The target was the DNA/RNA-binding protein Alba from the TACK group of archaea.

Target sequence: MSEEKQKKPAKEEKTSKPTQTNENIVLIGKKPIMNYVVACLTFFNSGAQKVVIKARGRAISRAVDTVELLRRAFVKDLQLKGISIGTEEVTRGEGQKTNVSTIEITVAK

Starting minibinder sequence: QSNADIVLEYLEAGEPKKAIALFMRSVAQMINELTDAIMNPGPGESKAEIAAKVDAIFDKYSDDLQRMFEHLKAYGERYGYPIDDQ

The predicted pose of the binder on its target:
């Protein structure tokens, strides 16, 4: 199998996992915000049309910060294609359930 | 000497255009390395080996770039680069 580009580029590495279409996902976590900005820029530089930034809980504000830094400093005409908000039930340690807010921000160049 | 230290030196010397240029060049360098690792793996590189190269590139650059950004943000808030987050 030599055309390592059959399709499905390695999606299971690190911060994001593109799945079925051209959607490229950046999962916001605890790393410096510049990591997520660079991940978005790398997706665009690799030919992606859109990038989806996902976050939950306290990472939501960091997702907004990431998109704003991306727009202000790197992609001046960044298009906001959509924002989806929600709630996710998560289970911690002792089976304790809690609700966590979620966001998905879709941007295009 | 890290690029973040050089950015700070340019800002302290009143040369913010040089600081911004170094920052933007450093971002472009990281993007080029990441893109190359993902798009042009060596013959026979496994997905795990590609993922390890990506992680190493992030480890190499991430703290330095974040420090550069924080220096530029602080300068802009004081002297007219209004970066509007936080």
């Amino acid at each position: 199998m030599s055309e390592e580009k059959q399709k499905k580029p390695a999606k299971e590495e690190k911060t994001s996992k593109p799945t079925q279409t051209n959607e490229n996902i950046v999962l916001i976590g605890k790393k410096p915000i510049m990591n997520y900005v660079v991940a978005c820029l790398t997706f665009f530089n690799s030919g992606a049309q859109k990038v989806v930034i996902k976050a939950r809980g306290r990472a939501i504000s960091r997702a907004v910060d990431t998109v704003e830094l991306l727009r202000r400093a790197f992609v001046k005409d960044l298009q906001l294609k959509g924002i989806s908000i929600g709630t996710e039930e998560v289970t911690r340690g002792e089976g304790q359930k809690t609700n966590v807010s979620t966001i998905e921000i879709t941007v295009a160049k | 000497q890290s690029n973040a230290d050089i950015v700070l030196e340019y800002l302290e010397a009143g040369e913010p255009k040089k600081a911004i240029a170094l920052f933007m060049r450093s971002v472009a360098q990281m993007i080029n390395e990441l893109t190359d690792a993902i798009m042009n793996p060596g013959p026979g590189e496994s997905k795990a080996e590609i993922a390890a190269k990506v992680d190493a590139i992030f480890d190499k650059y991430s703290d330095d770039l974040q420090r550069m950004f924080e220096h530029l943000k602080a300068y802009g808030e004081r002297y007219g680069y209004p970066i509007d987050d936080q």

All structures and effects on binding were computed rather than measured.

## Variant 1: I31L

I31L changed a residue in binder helix 2 that lay against target L41 and N45. It was predicted to be a large setback relative to the starting design, which remained the reference. No reliable bound structure emerged. Because leucine and isoleucine are the same size, shape probably mattered: isoleucine branches at the β-carbon, next to the backbone, and leucine one carbon further out.

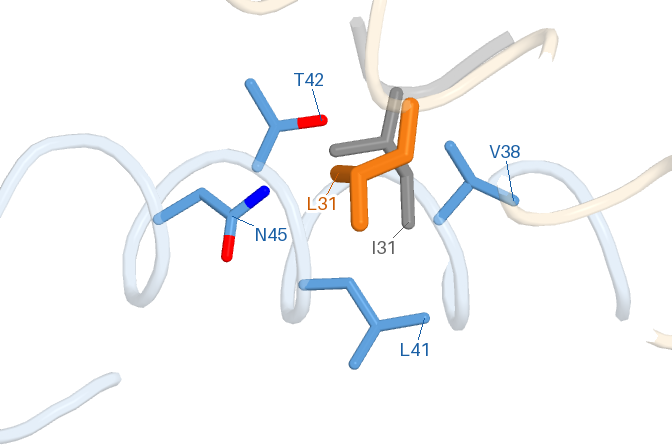
Close-up of I31L, with the old side chain in gray, the new one in orange and target V38, L41, T42 and N45 in blue. Each close-up shows one of several predicted models, with close polar atoms joined by dashes; the text goes by what most predictions agree on, which may be fewer bonds.

## Variant 2: L34F

L34F enlarged the helix 2 leucine that rested on target T42. Against the reference, predicted binding was far weaker, and the binder could not be placed with confidence. The space beside T42 may have been too tight for a rigid aromatic ring.

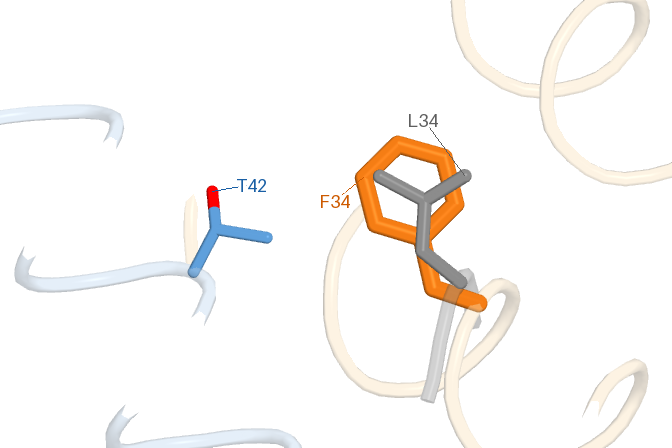
L34F is shown with target T42.

## Variant 3: I31L/T35Q

I31L/T35Q altered two helix 2 residues: I31, which contacted target L41 and N45, and T35, which hydrogen-bonded to N45. The computed binding call was a large loss, with no dependable model of the complex. I31L had been very damaging alone, so the contribution of T35Q could not be separated.

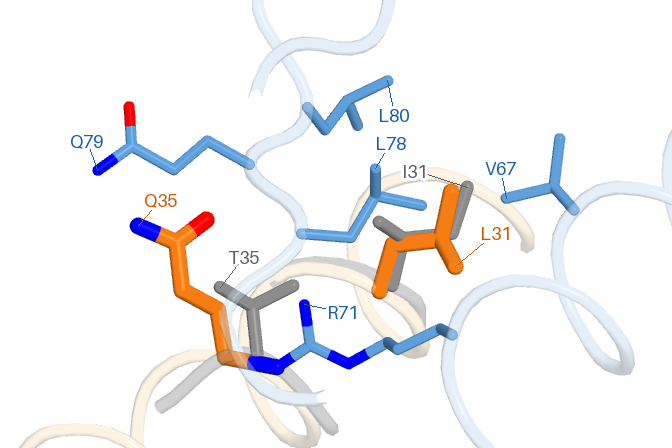
I31L/T35Q is shown with target V67, R71, L78, Q79 and L80, the old binder overlaid on the new pose.

## Variant 4: V27I/F69E

V27I/F69E replaced V27 in helix 2, which touched target F74, and F69 in helix 3, which touched target M34 and L69. In the prediction, the pair left the binder holding the target far less tightly, and its placement was uncertain. Burying a charged glutamate among nonpolar residues could have been costly, although neither substitution was isolated here.

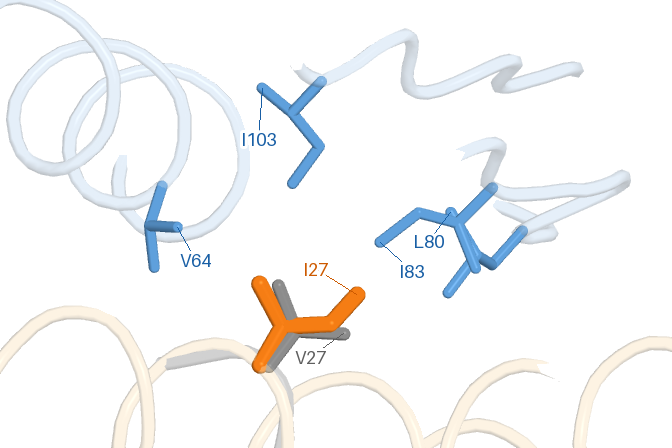
V27I is shown with target V64, L80, I83 and I103, the old binder overlaid on the new pose.

## Variant 5: M39L/F58T

M39L/F58T changed M39 in helix 2, which grazed target S46, and F58 in helix 3, which lay against target N35. When both were introduced, predicted binding held about steady, and the reference was kept. Binder L39 made fuller contact with S46, while T58 hardly reached N35. Either these contacts with polar residues mattered little, or a gain at one offset a loss at the other.

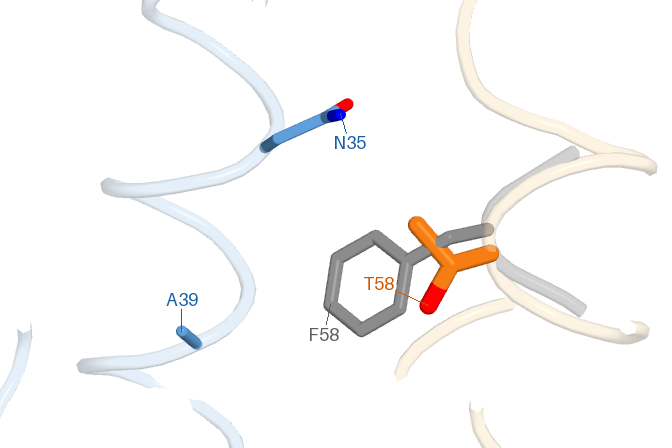
F58T is shown with target N35 and A39.

## Variant 6: S62Q

S62Q lengthened a helix 3 serine that made only marginal contact with target N35. The variant lost much of its predicted affinity and gave no trustworthy pose. Both side chains are polar, so the likelier problem was a lack of room for glutamine.

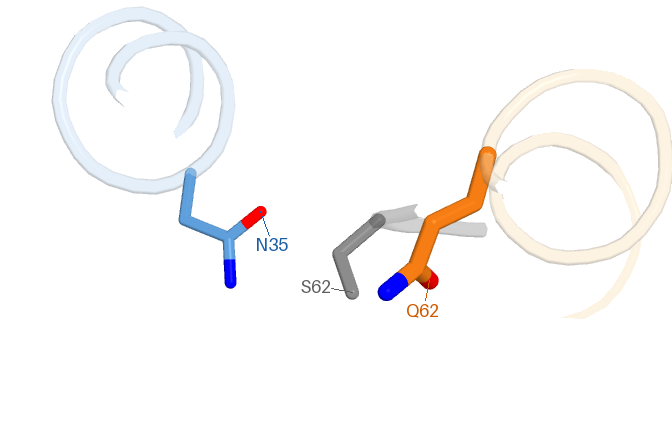
S62Q is shown with target N35.

## Variant 7: M24Y

M24Y replaced a helix 2 methionine that leaned on target F74. It was predicted to be a large improvement and became the reference. Binder Y24 kept the F74 contact, packed against target A73 and hydrogen-bonded to the A73 backbone. Elsewhere, binder D84 gained a salt bridge with target R72. Tyrosine probably suited this site because its ring could cover nonpolar surface while its hydroxyl engaged an exposed backbone group.

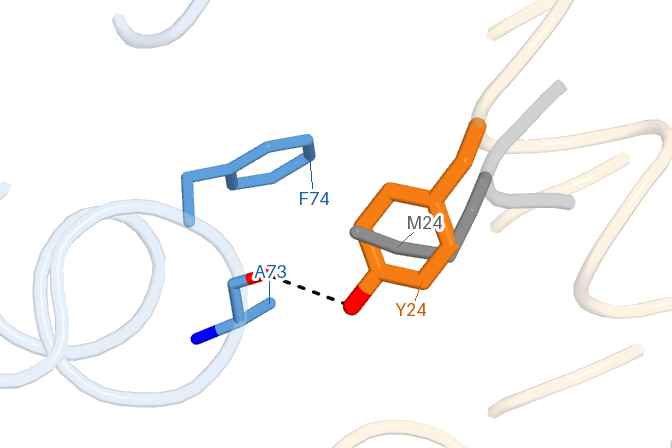
M24Y is shown with target A73 and F74.

## Variant 8: I31W

I31W put tryptophan where the binder's isoleucine met target L41 and N45. Compared with the M24Y reference, computed binding was far weaker, and no well-defined complex was obtained. The bulky indole probably kept helix 2 from seating against the target.

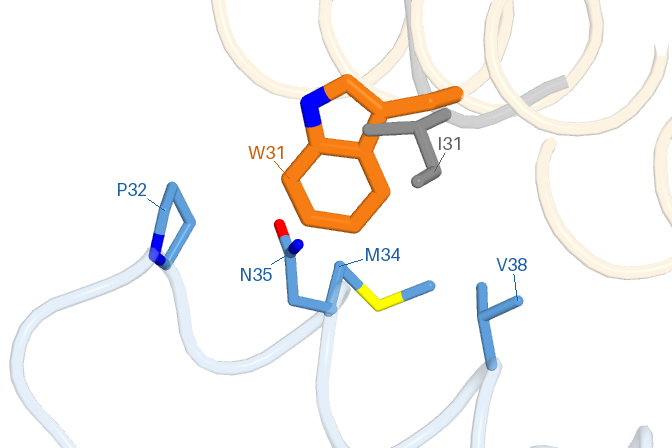
I31W is shown with target P32, M34, N35 and V38, the old binder overlaid on the new pose.

## Variant 9: V27I

V27I, this time alone, added one carbon to the helix 2 valine that touched target F74. The predicted call was a loss, and the substitution was not kept. Binder I27 still touched F74 and also reached target M34, so the contacts did not explain the decline. Crowding of an already filled site was one possibility.

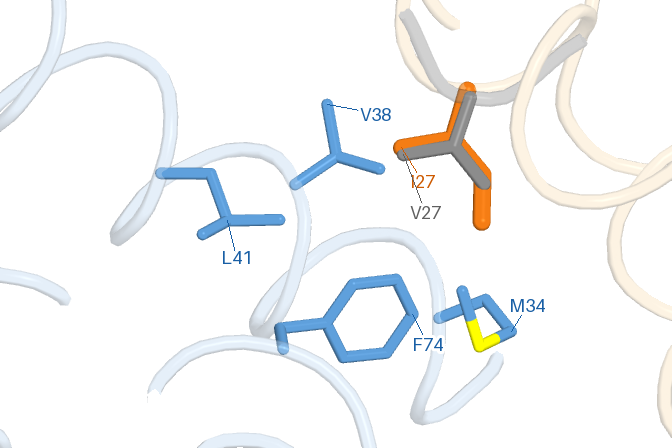
V27I is shown with target M34, V38, L41 and F74.

## Variant 10: L65Y

L65Y replaced a helix 3 leucine that only brushed target M34 and V38. As modelled, it left the binder much less tightly bound, with no clear position on the target. Leucine's sparse contacts apparently did not mean that a large ring could be added without disturbing the fit.

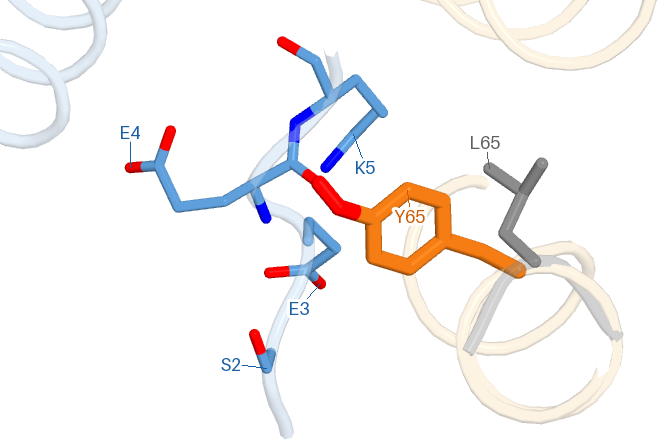
L65Y is shown with target S2, E3, E4 and K5, the old binder overlaid on the new pose.

## Variant 11: I31Y/L34F

I31Y/L34F placed aromatic residues where helix 2 met target L41, N45 and T42. When the pair was introduced into the reference, predicted binding declined sharply, and the new contacts could not be assigned reliably. The result agreed with those for L34F and I31W, suggesting that this stretch of the interface had little room for rings.

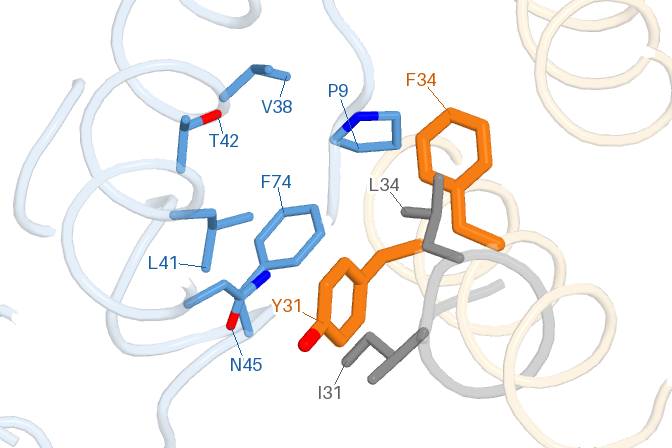
I31Y/L34F is shown with target P9, V38, L41, T42, N45 and F74.

## Variant 12: I31V

I31V removed one carbon from the binder side chain that contacted target L41 and N45. The variant gained predicted affinity, making M24Y/I31V the reference. Binder V31 touched the same target residues, so no new contact accounted for the gain. Valine keeps the β-branch that leucine lacks while taking up less space than isoleucine, which may have let the helices fit together more comfortably.

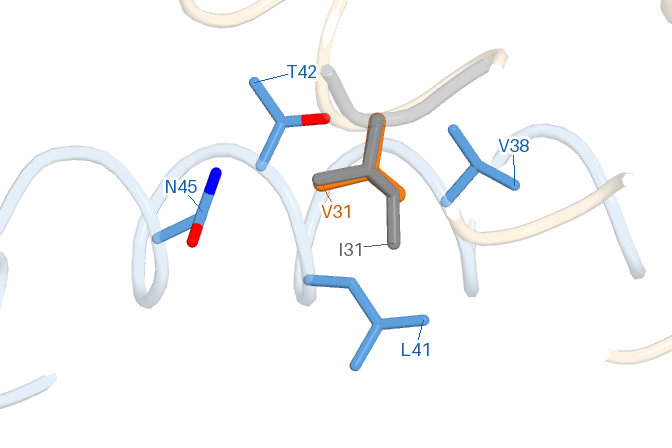
I31V is shown with target V38, L41, T42 and N45.

## Variant 13: T35Q

T35Q, now on its own, replaced the helix 2 threonine that hydrogen-bonded to target N45. It was computed to be a major setback and yielded no credible bound arrangement. Glutamine can also form hydrogen bonds, but its longer, more flexible side chain probably could not reproduce threonine's close-range geometry.

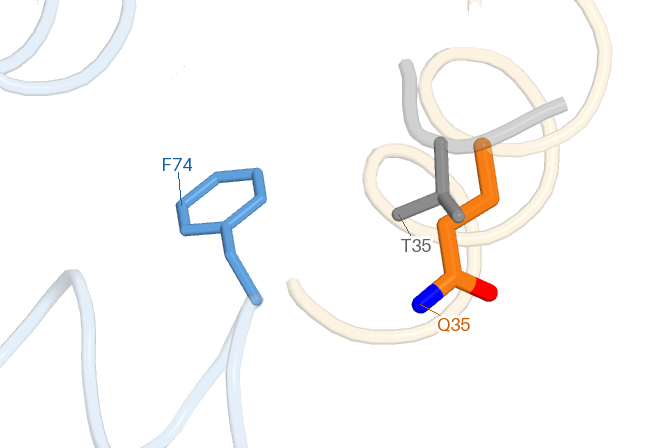
T35Q is shown with target F74, the old binder overlaid on the new pose.

## Variant 14: Q66V

Q66V replaced a helix 3 glutamine that lay against target P32 and M34 and hydrogen-bonded to the M34 backbone. Predicted binding was roughly equivalent to that of the reference, which was retained. Binder V66 kept only the P32 contact, the pose shifted, and binder T35 gained contact with target S46. The lost hydrogen bond was perhaps dispensable, or the adjusted pose compensated for it.

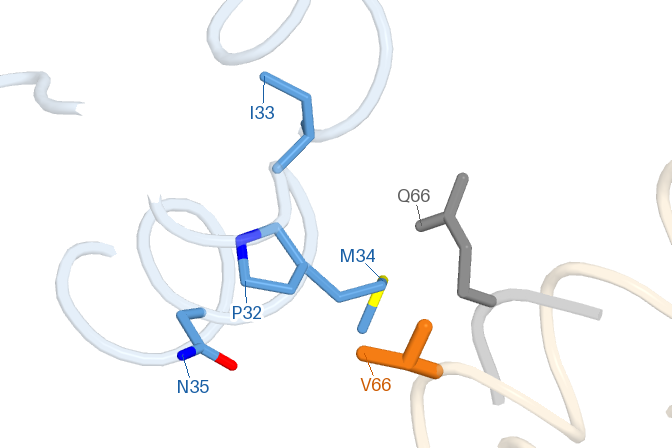
Q66V is shown with target P32, I33, M34 and N35.

## Variant 15: F23I/M39V

F23I/M39V changed two helix 2 residues: F23, which packed against target M34 and F74, and M39, which now rested on target S46. The modelled call was a large loss, and the binding mode was unresolved. Removing the ring from the nonpolar M34 and F74 patch was a plausible cause, but M39V could also have contributed.

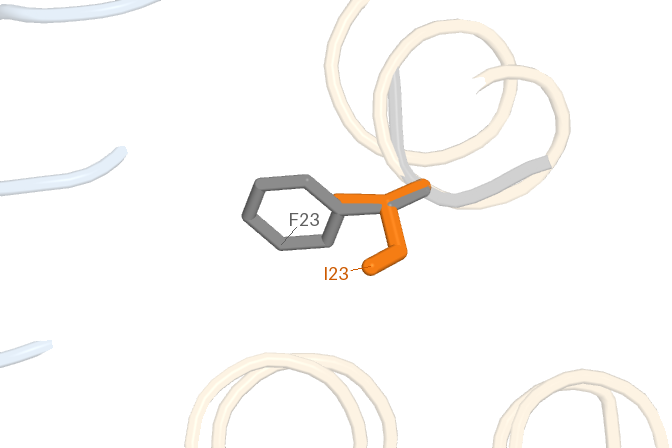
F23I is shown with the old binder overlaid on the new pose.

## Variant 16: V31Q/D84Q

V31Q/D84Q replaced binder V31, which contacted target L41 and N45, and the loop residue D84, which formed a salt bridge with target R72. The pair was expected to leave the binder far less tightly bound, and no convincing complex was found. A long polar residue ran against the apparent preference at position 31, though its effect could not be separated from removal of the charge at 84.

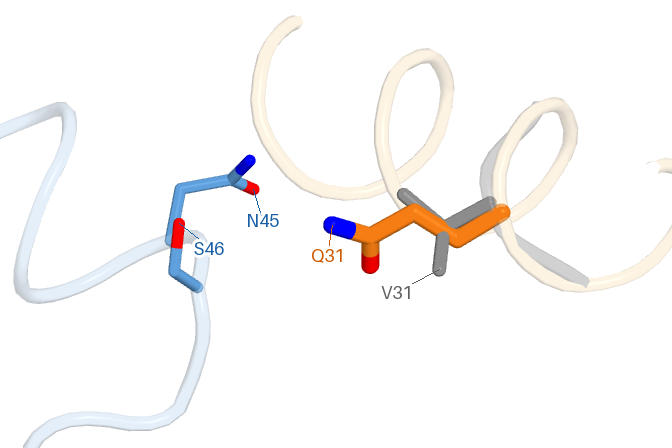
V31Q is shown with target N45 and S46, the old binder overlaid on the new pose.

## Variant 17: L65V/D84F

L65V/D84F shortened binder L65, which now packed against target M34, and replaced the aspartate paired with target R72. When both were introduced, predicted binding improved, and M24Y/I31V/L65V/D84F became the reference. Binder V65 still contacted M34, while F84 exchanged the salt bridge for packing against target L69 and A73. The pose shifted, and binder T35 gained packing against target N45. Added nonpolar burial at 84, a more compact residue at 65, or both could have been responsible.

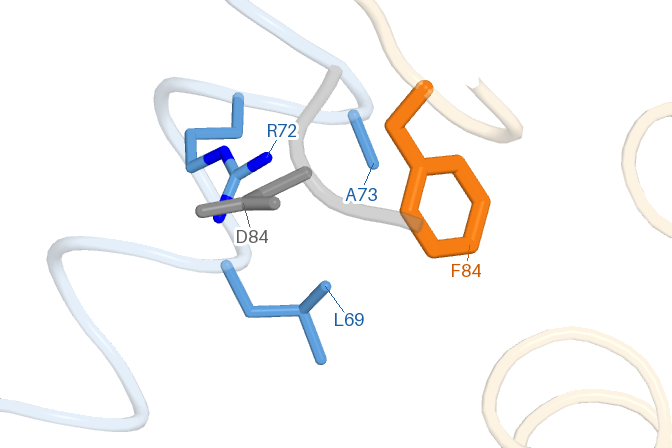
D84F is shown with target L69, R72 and A73, the old binder overlaid on the new pose.

## Variant 18: F84L

F84L replaced the binder's loop phenylalanine, which lay against target L69 and A73. The variant kept about the same predicted affinity, and the reference stood. The binder moved, and L84 only skimmed target R72 and A73. The ring's packing therefore seemed not to be essential to the preceding gain.

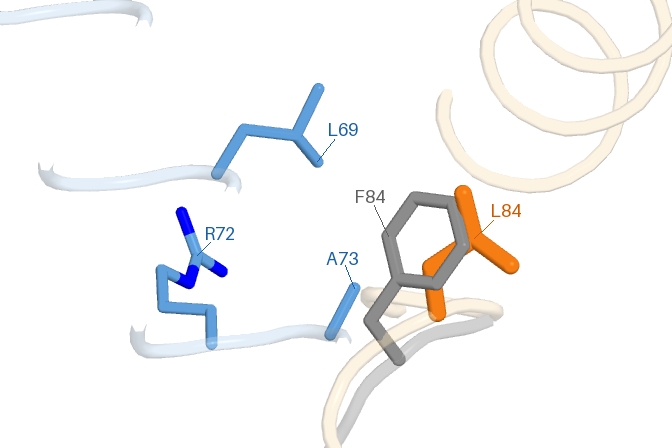
F84L is shown with target L69, R72 and A73.

## Variant 19: V65Y

V65Y enlarged the helix 3 valine that touched target M34. It was predicted to be a setback and was not kept. Binder Y65 contacted target M34 and N35 and hydrogen-bonded to N35, and binder N32 gained a hydrogen bond to target N45. In the shifted pose, however, binder Q66 lost its bond to the M34 backbone and F84 lost contact with target L69. As with L65Y, tyrosine's bulk probably disturbed the wider interface, outweighing the new bonds.

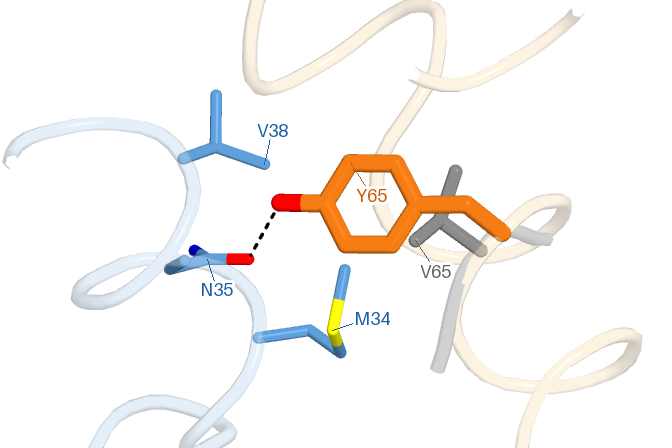
V65Y is shown with target M34, N35 and V38.

## Final design and target preferences

The best design was variant 17, carrying M24Y/I31V/L65V/D84F. It was predicted to bind far better than the starting design, and its interface was modelled with confidence.

Final sequence: QSNADIVLEYLEAGEPKKAIALFYRSVAQMVNELTDAIMNPGPGESKAEIAAKVDAIFDKYSDDVQRMFEHLKAYGERYGYPIFDQ

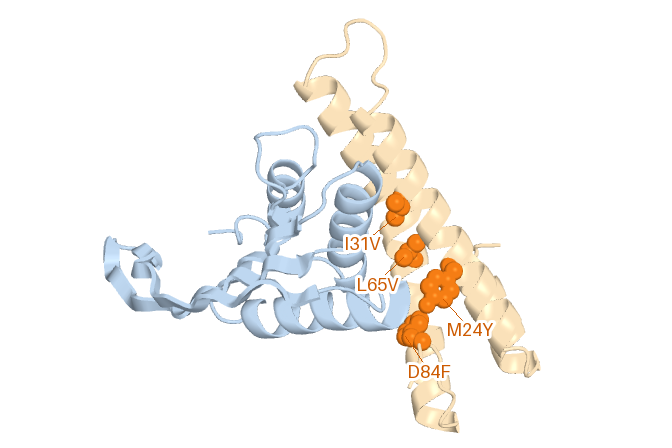
The whole final complex is shown with the target in pale blue, the binder in pale orange and the side chains that differ from the start as orange spheres.

The predictions favored a binder that covered the target's nonpolar M34, L69, A73 and F74 with aromatic residues at positions 23, 24 and 69, accompanied by valine at 27. The clearest evidence was for tyrosine at 24, which combined packing with a backbone hydrogen bond, whereas F23 and F69 were changed only alongside other residues. Along target V38, L41, T42 and N45, the favored binder residues were the untested M30, a small β-branched residue at 31, leucine at 34 and a hydrogen-bonding threonine at 35. Near target M34 and N35, the predictions favored serine at binder position 62 and an aliphatic residue at 65. Positions 66 and 84 were more tolerant, as were 39 and 58 when changed together.

The substitutions to avoid, according to the predictions, mostly added bulk or length at apparently close-fitting binder positions: aromatic rings at 31, 34 or 65, glutamine at 35 or 62, and even isoleucine at 27. Leucine at 31 was also disfavored, suggesting that this target required a matching side-chain shape as well as size.